# An antibody Fv against a Cytophagales thymidylate synthase

The target is a Cytophagales protein annotated as thymidylate synthase, of which this sequence may be a single domain.

Target sequence: MSTKYKLSDQQVSTSFSEESVILNHTKGTYYNLNEVGTLIWNVLQKQEADAPFLAEKVAEEYDVSAHECLPDIQSVLDDLVNEQLVEKIQ

The site spans a short strand, several helical segments and their adjoining loops, and mixes hydrophobic side chains with acidic ones. The binder is an antibody Fv.

Starting design: VH: QVQLVQSGAEVKKPGASVKVSCKAFGYNFNLYYIHWVRQAPGQGLEWVGWIDFESGETKYAQKFQGRVTMTRDTSISTAYMELSRLRSDDTAVYYCARENGLSIYAKALVWGQGTMVTVSS VL: DIQMTQSPSSVSASVGDRVTIACRASQDISYNLNWYQQRPGKAPQLLIYAADRLESGVPSRFSGSGSGTDFTLTINSLQPEDFATYYCQQNFGSSLTFGGGTKLEIK

Predicted structure:
């Protein structure tokens, strides 16, 4: 059973061009997401998702298979959870 | 495992241009930034700019605006940095470094071996 | 541009010593600071990211601290392989800048 993720209530975000800036308003820290990270972030703004689903969304837009990018997707999700920008759904 | 291999050393005269290449081997996947960082002999690290390898979007340090052009060829997993109107203080080792474009920490984990560019009259 | 000021520019120390290196940003950059180690003739290697997080495989004798404008890299119980040059690097803005470096030399 795949772990699902959703955006945390501890953040606000905005986009510039094809990038995003995220504020963790509890910690007072800022984060930048590039174009691909923004794609993932935008999916999570609309729905809960697991890593395989996000990998498929990336593969639809970029010249990469979902299998190839899944480890990188998982890594960024882990980072987002660690910074309290995203939560795991139990 | 990703490895970055750069083109060989260059000797140039003032006023010339140089183009350095950086080829990725191993895990080859377009979702990353390539940074270019230079280091003059005995000096510190100086960021030149980055290229988003997937989109081709670039950002250059103000100091290099108008003299640097960064490009890439996704079909051979290679990034390029071209620096024009060379002067003696452009003598440096030029590194490419890969940042995972998905990371929120903007950390450069993989570095090329460096390319020495010598500019002398 | 955000300027990064590193101090000291060099330090002499012995194996087993504790060393502290400082980095100051010209504006508040929150936790957006990395530390790199560069051995002579080699490319830099990441040690610390997000001010205080150790990169995988980095020995626990390295630690980072600070936020905002003032940051510190600490090396406890120096080992022979730690004699290198250390750089801080901000990643708050769309441009990256490095500190001037700190050369750690054997006494």
């Amino acid at each position: 059973m795949s772990t699902k993720y959703k955006l945390s209530d501890q953040q606000v975000s905005t986009s510039f061009s094809e990038e995003s800036v995220i504020l963790n308003h509890t910690k007072g820290t800022y984060y930048n997401l590039n174009e691909v990270g923004t794609l993932i972030w935008n999916v999570l703004q609309k729905q809960e998702a697991d890593a395989p689903f996000l990998a498929e969304k990336v593969a639809e837009e970029y010249d990469v298979s979902a299998h190839e990018c899944l480890p990188d997707i998982q890594s960024v999700l882990d980072d987002l959870v660690n910074e309290q920008l995203v939560e795991k759904i139990q | 495992q990703v490895q970055l291999v750069q083109s060989g050393a260059e000797v140039k005269k003032p006023g010339a241009s140089v183009k350095v290449s950086c080829k990725a081997f191993g895990y080859n996947f377009n979702l990353y930034y390539i940074h270019w960082v230079r280091q003059a002999p005995g000096q510190g690290l100086e960021w030149v700019g980055w290229i988003d390898f997937e989109s081709g979007e670039t950002k250059y340090a103000q100091k290099f605006q108008g003299r640097v052009t960064m490009t890439r060829d996704t079909s051979i997993s290679t990034a390029y940095m071209e620096l024009s109107r060379l002067r003696s203080d452009d003598t440096a080792v030029y590194y490419c470094a890969r940042e995972n474009g998905l990371s929120i920490y903007a950390k450069a984990l993989v570095w090329g071996q460096g390319t020495m560019v010598t500019v002398s009259s | 541009d955000i300027q990064m000021t590193q101090s000291p520019s060099s330090v002499s120390a012995s194996v087993g010593d504790r060393v502290t290196i400082a980095c100051r940003a010209s504006q508040d950059i929150s936790y957006n600071l990395n530390w790199y180690q560069q051995r002579p003739g080699k490319a830099p290697q990441l040690l610390i990211y997000a001010a205080d997080r150790l990169e995988s495989g980095v020995p626990s004798r390295f630690s980072g601290s600070g936020s905002g404008t003032d940051f510190t890299l600490t090396i406890n119980s120096l080992q022979p392989e730690d004699f290198a040059t250390y750089y801080c690097q901000q990643n708050f803005g769309s441009s990256l800048t490095f500190g001037g470096g700190t050369k750690l030399e054997i006494k």

Binder residues carry H: for the heavy chain or L: for the light chain, and target residues have no prefix. Numbering is sequential along each chain and follows no antibody scheme. The structures and effects on binding are computed, so they are plausible estimates from a model, not measurements.

## The heavy-chain loops around D72 and Y62

The first step is H:N100→T in CDR-H3, where the asparagine forms a hydrogen bond with D72. The change is predicted to diminish binding and is dropped. The variant cannot be placed reliably on the target, so its contacts are unknown, but threonine may be too short to reach the carboxylate.

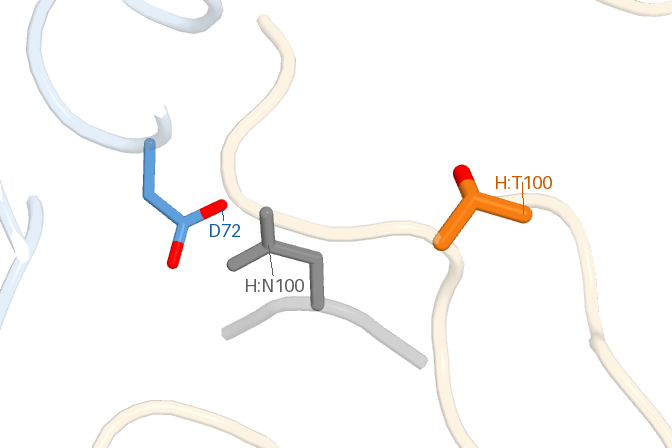
H:N100→T beside D72, with the variant laid onto the earlier pose, the old side chain gray, the new one orange and the target blue. Throughout, dashed lines are the polar contacts of just the one model drawn; a bond that most other predictions lack is treated as absent in the text.

Next comes H:Y27→F/H:G101→E/H:L102→A/L:R53→S. H:Y27 hydrogen-bonds to D72, the backbone of H:G101 bonds to N34, and H:L102 lies against V36, D72, I73 and V76. L:R53, close to the similarly charged K27, bonds to N82 and forms a salt bridge with E83. Predicted affinity is lower, and the starting design stays. Again there is no trustworthy pose. Lost hydrophobic bulk, lost polar bonds or an added negative charge near an acidic surface could each contribute.

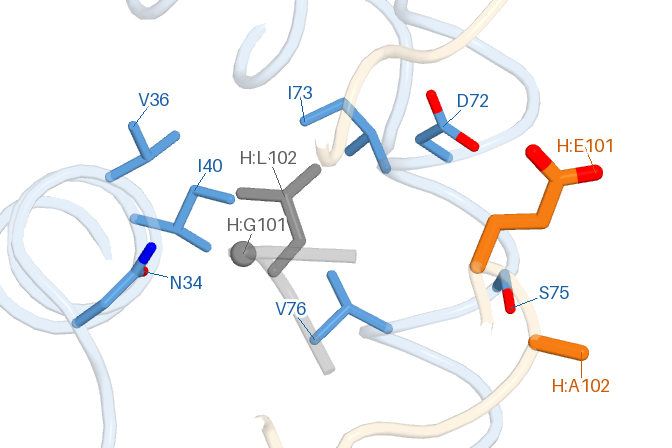
H:L102→A and H:G101→E laid onto the earlier pose, near N34, V36, D72, I73 and V76.

H:F29→L/H:E54→Y alters a CDR-H1 ring that touches V64, C69 and D72, and a CDR-H2 glutamate that rests on Y62. The modelled interaction gets stronger, and both changes are carried forward. H:Y54 still meets Y62 and adds a hydrogen bond to the backbone of E61. H:L29 has no lasting contact, but H:L31 now reaches V58 and H:Y32 bonds to D72. Trading an acid for an aromatic ring near E61 plausibly helps, though neither change is tested alone.

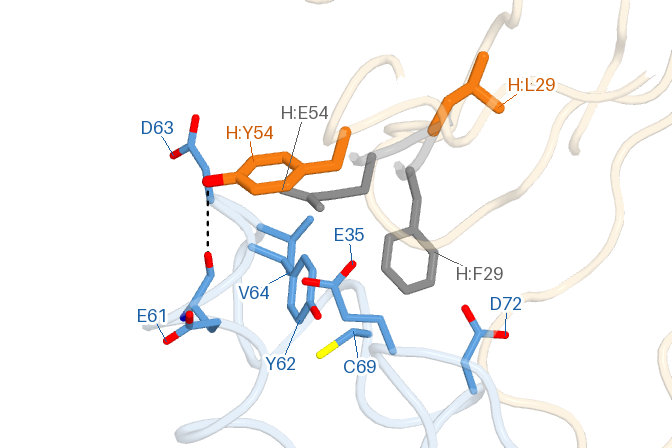
H:E54→Y and H:F29→L, with E61, Y62, V64, C69 and D72 among the residues drawn.

## The strand and the helix carrying E83

L:R53→H replaces the CDR-L2 arginine that pairs with E83. Predicted affinity is about the same, so arginine stays. Histidine hydrogen-bonds to N82 and E83, which suggests that other polar contacts can stand in for the salt bridge.

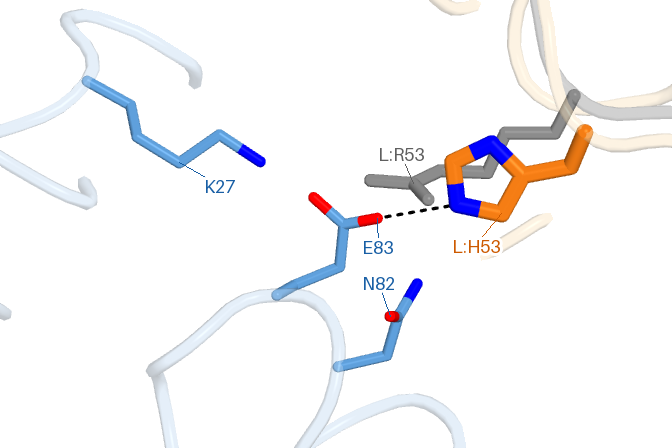
L:R53→H beside K27, N82 and E83.

H:G101→L adds a side chain where only the backbone meets the target, at N34. This is predicted to boost binding and is kept. The backbone bond survives, and leucine settles against N34 and V36, probably covering surface that glycine leaves open. Elsewhere, H:N100 takes over the D72 bond from H:Y32, H:N30 reaches V64 and L:D28 bonds to Y30, while H:I104 loses touch with Y31 and E83.

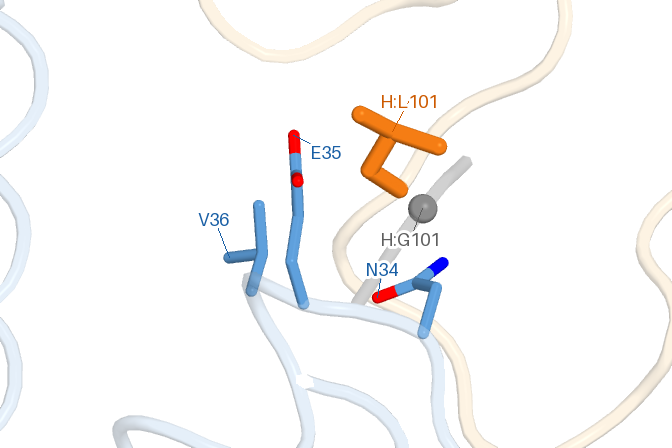
H:G101→L beside N34, E35 and V36.

In CDR-L1, L:Y31→S removes a ring that leans on T29. The modelled interaction is essentially unchanged, and tyrosine is retained. Serine only grazes T29, so that contact seems to be worth little.

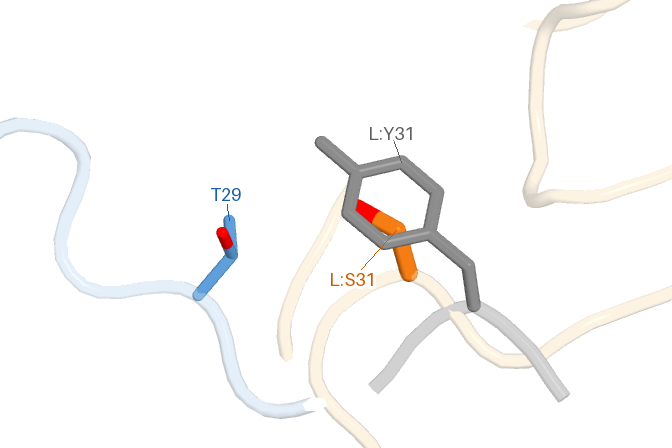
L:Y31→S next to T29.

The following step is H:E57→N/H:Y105→F. The glutamate has no regular partner on the target, while the tyrosine lies on D79 and E83 and hydrogen-bonds to the latter. Predicted affinity is higher, making this the best design so far. H:F105 gives up the hydrogen bond but stays on both residues and also reaches Y31. The hydroxyl therefore looks dispensable. The gain could come from the ring's fit or from removing a negative charge from a binder that faces an acidic site.

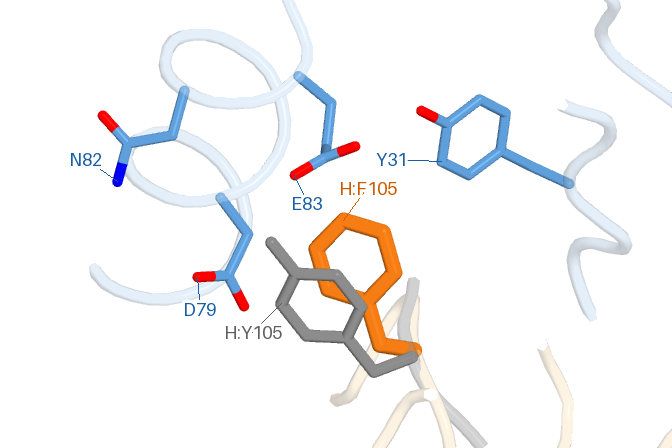
H:Y105→F among Y31, D79, N82 and E83.

H:N30→L/H:I104→F changes an asparagine that bonds to the backbone of Y62 and D63 and touches V64, along with an isoleucine seated on L33 and L80. The modelled interaction gets weaker, and the pair is discarded. H:F104 spreads over Y31, L33, V76, D79, L80, E83 and L85, but H:L30 loses hold of the target and neighbouring binder residues lose contacts with V58, N34 and Y31. The missing backbone bonds may outweigh the wider contact, or the ring may crowd its neighbours.

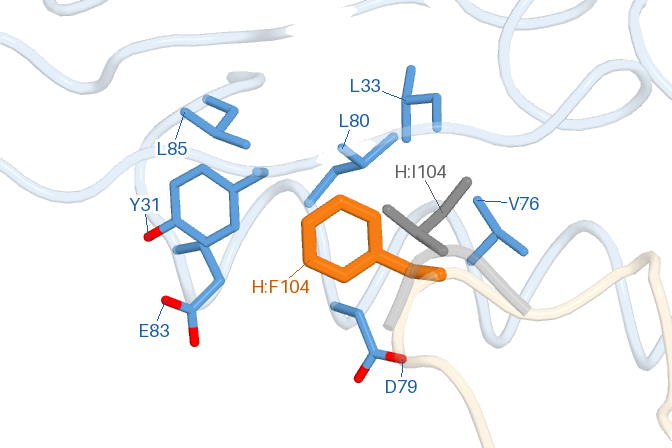
H:I104→F with Y31, L33, V76, D79, L80, E83 and L85.

## CDR-H3 and the surface around E35 and V36

H:L101→H/H:I104→H puts histidine in place of the leucine on N34 and V36 and the isoleucine on L33 and L80. Predicted affinity is much lower, and neither change is kept. H:H101 makes no stable contact, H:H104 moves over to N32 and N34, and H:N100 loses its bond to D72. Polar rings are probably poor partners for the nonpolar V36, L33 and L80.

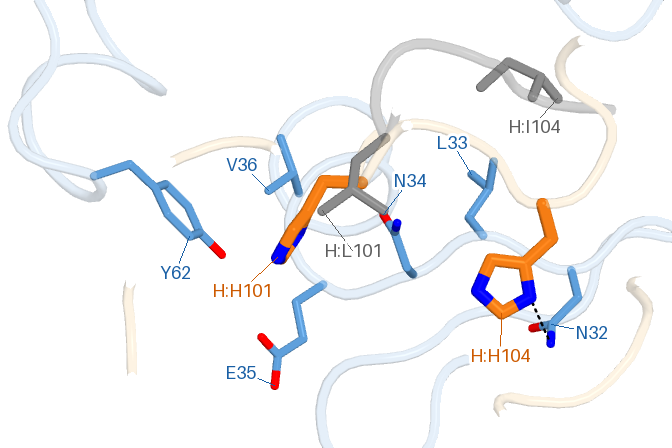
H:I104→H and H:L101→H near N32, L33, N34 and V36, with the old binder laid onto the new pose.

H:A108→L enlarges a CDR-H3 residue that makes no consistent contact with the target. The change is predicted to boost binding and joins the design. Leucine makes no such contact either, so the interface does not explain the gain. Better support for the loop is one possibility.

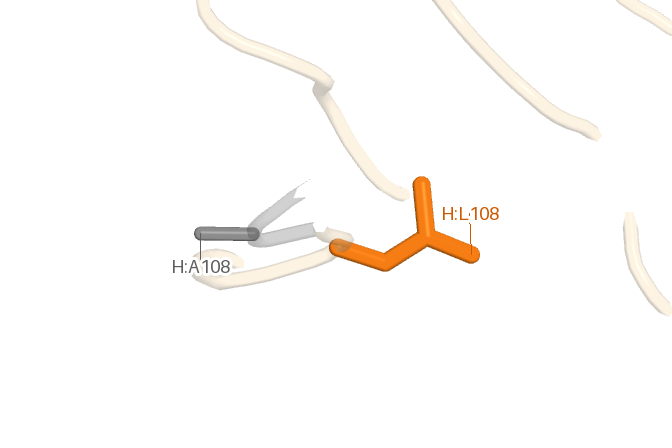
H:A108→L, with no target residue close enough to draw.

H:L102→M changes the leucine now nestled among V36, V58, C69, D72 and I73. The modelled interaction gets much weaker, so leucine stays. Methionine keeps V36, D72 and I73 and reaches I40, but misses V58 and C69. Hydrophobicity alone seems insufficient here, and a flexible, unbranched chain may fit the pocket less snugly.

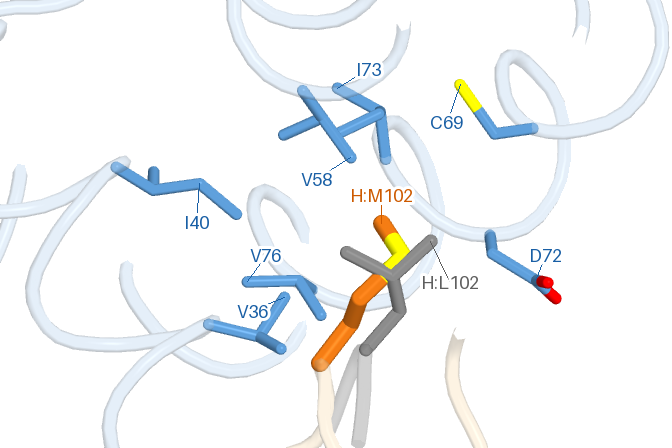
H:L102→M among V36, I40, V58, C69, D72, I73 and V76.

H:D52→E/L:R53→I lengthens an acid that sits near E35 and replaces the arginine salt-bridged to E83. Together they are predicted to diminish binding sharply and are dropped. H:E52 still faces the like charge, and L:I53 hardly reaches E83. H:L31 also loses V36, and H:Y54 its bond to E61. Greater repulsion, the loss of a polar partner for E83, or both could be responsible.

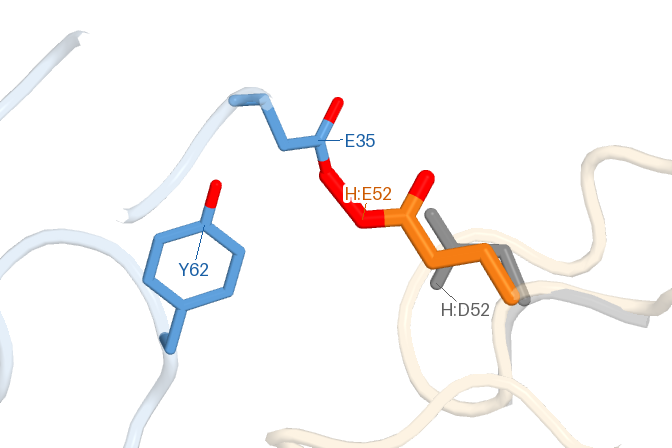
H:D52→E beside E35 and Y62.

H:L102→W puts a large ring where leucine meets V36, V58, C69, D72 and I73. Predicted affinity is far lower, and leucine is again retained. Tryptophan touches the same residues and hydrogen-bonds to D72, but H:N100 loses its own bond there, H:N30 loses V64 and H:L31 loses V36. Its bulk probably displaces these neighbours. Taken with the methionine result, this suggests a pocket that selects for leucine's shape.

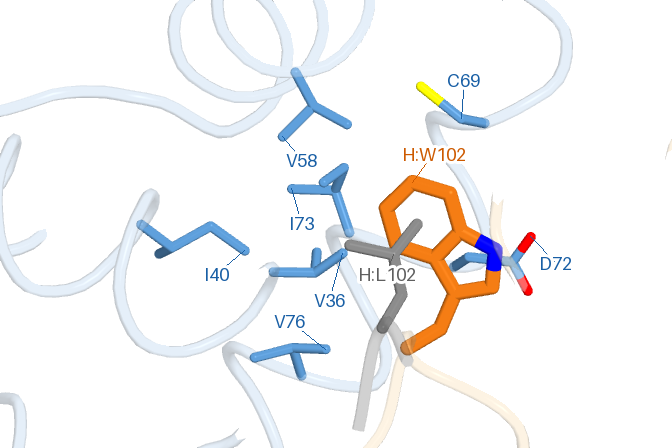
H:L102→W among V36, I40, V58, C69, D72, I73 and V76.

## The patch at Y31 and L80, and the flanking loops

The next step is H:I104→L/L:N32→F/L:D52→S/L:L96→W. The isoleucine lies on L33, D79 and L80, L:N32 just brushes Y30, and the remaining residues have no persistent target contact. The modelled interaction gets stronger, and all four changes are carried forward. H:L104 contacts Y31, D79, L80 and E83, and L:F32 rests on Y30, although H:F105 loses D79 and L:Y31 loses T29. L:S52 and L:W96 remain without steady partners. Aromatic packing, a better fit for leucine and less negative charge are all possible reasons, and this step cannot separate them.

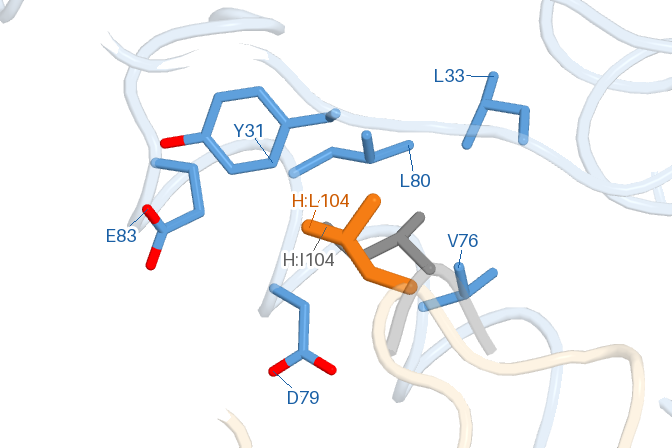
H:I104→L with Y31, L33, V76, D79, L80 and E83.

H:N30→Y/H:L104→W replaces that new leucine on Y31, D79, L80 and E83, together with the asparagine that bonds to the Y62 backbone and touches V64. The pair is predicted to diminish binding greatly and is not kept. No dependable pose emerges, so contacts offer no explanation. The result does echo the earlier step that also removed H:N30 and put a ring at H:104.

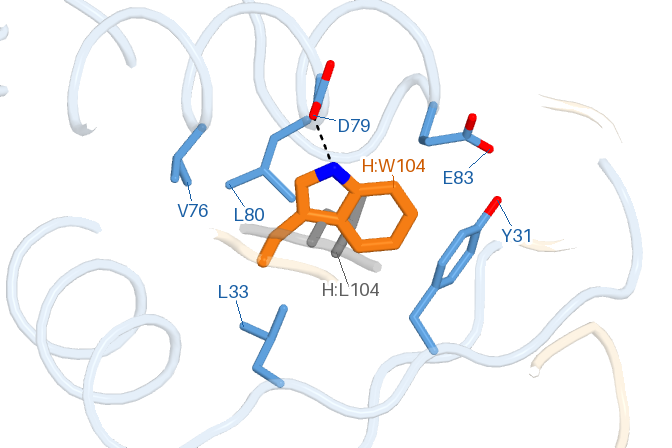
H:L104→W with Y31, L33, V76, D79, L80 and E83.

H:N28→T/H:Y33→E/H:N100→L/L:F92→Y affects hydrogen bonds from H:N28 to the D63 backbone, H:Y33 to E35 and H:N100 to D72, plus a glancing contact of L:F92 with Y30. Predicted affinity is lower, and the best design so far stands. H:T28 rests on V64 and H:L100 on D72 without the former bonds, while H:E33 and L:Y92 have no firm contact. New bonds from H:E99 to N34 and between the backbones of H:L101 and G37 apparently fail to compensate. E35 may also repel the added glutamate.

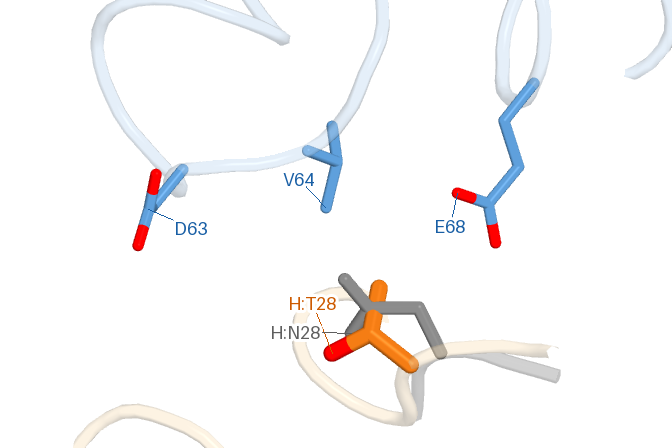
H:N28→T near D63, V64 and E68.

In H:Y33→S/H:S103→I/H:L104→V/L:Y31→L, the heavy-chain tyrosine is the one bonded to E35, and the serine skims N34 and V76. H:L104 covers Y31, D79, L80 and E83, while L:Y31 by now bonds to the Y30 backbone and lies against the target's Y31. The modelled interaction gets far weaker, and the changes are discarded. The binder shifts, with H:I103 against N32, L33 and N34, and H:V104 on Y31 and L33 with a backbone bond to N32. H:S33 leaves E35, L:L31 only grazes E83, and H:Y54 and H:N100 lose their hydrogen bonds. CDR-H3 may be drawn toward the strand at the expense of its other contacts.

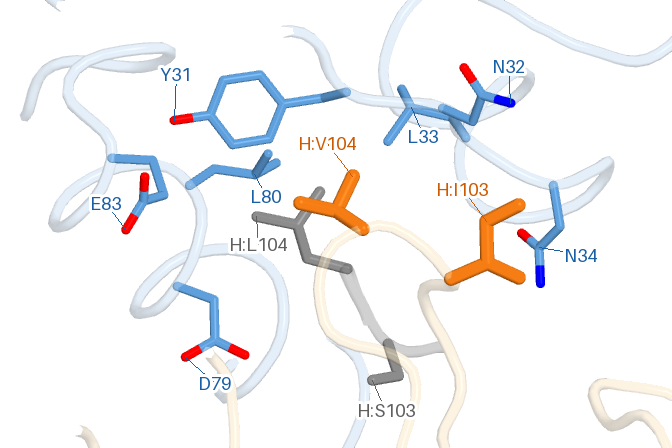
H:L104→V and H:S103→I near Y31, N32, L33, N34, D79, L80 and E83.

## The interface as a whole

The best design overall carries H:F29→L/H:E54→Y/H:E57→N/H:G101→L/H:I104→L/H:Y105→F/H:A108→L and L:N32→F/L:D52→S/L:L96→W. Its predicted affinity is far higher than that of the starting design, and its interface is modelled with confidence.

Final design: VH: QVQLVQSGAEVKKPGASVKVSCKAFGYNLNLYYIHWVRQAPGQGLEWVGWIDFYSGNTKYAQKFQGRVTMTRDTSISTAYMELSRLRSDDTAVYYCARENLLSLFAKLLVWGQGTMVTVSS VL: DIQMTQSPSSVSASVGDRVTIACRASQDISYFLNWYQQRPGKAPQLLIYAASRLESGVPSRFSGSGSGTDFTLTINSLQPEDFATYYCQQNFGSSWTFGGGTKLEIK

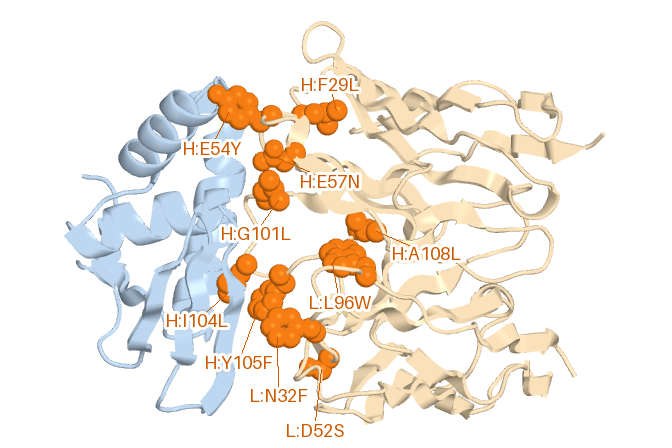
The final complex, with the target pale blue, the binder pale orange and side chains that differ from the start as orange spheres.

The predictions favor a hydrophobic CDR-H3 with carefully sized side chains. The clearest evidence, from single changes, supports leucine at H:101 against N34 and V36, leucine at H:102 against V36, D72 and I73, and leucine at H:108 away from the target. Leucine at H:104 over Y31 and L80, and aromatic rings at H:54, H:105 and L:32 against Y62, E83 and Y30 respectively, are supported only as parts of combined changes.

Around this core, the favored designs keep polar partners for the target's acids and exposed backbone. These are asparagine at H:100 for D72, asparagines at H:28 and H:30 for the backbone of D63 and Y62, tyrosine at H:33 for E35, and arginine at L:53 for E83, where histidine does about as well. Of these positions, only H:100 and L:53 are tested alone.

The predictions argue most directly against methionine or tryptophan at H:102 and threonine at H:100. With less certainty, they disfavor histidine at H:101, rings or valine at H:104, and new acidic residues facing this already acidic site.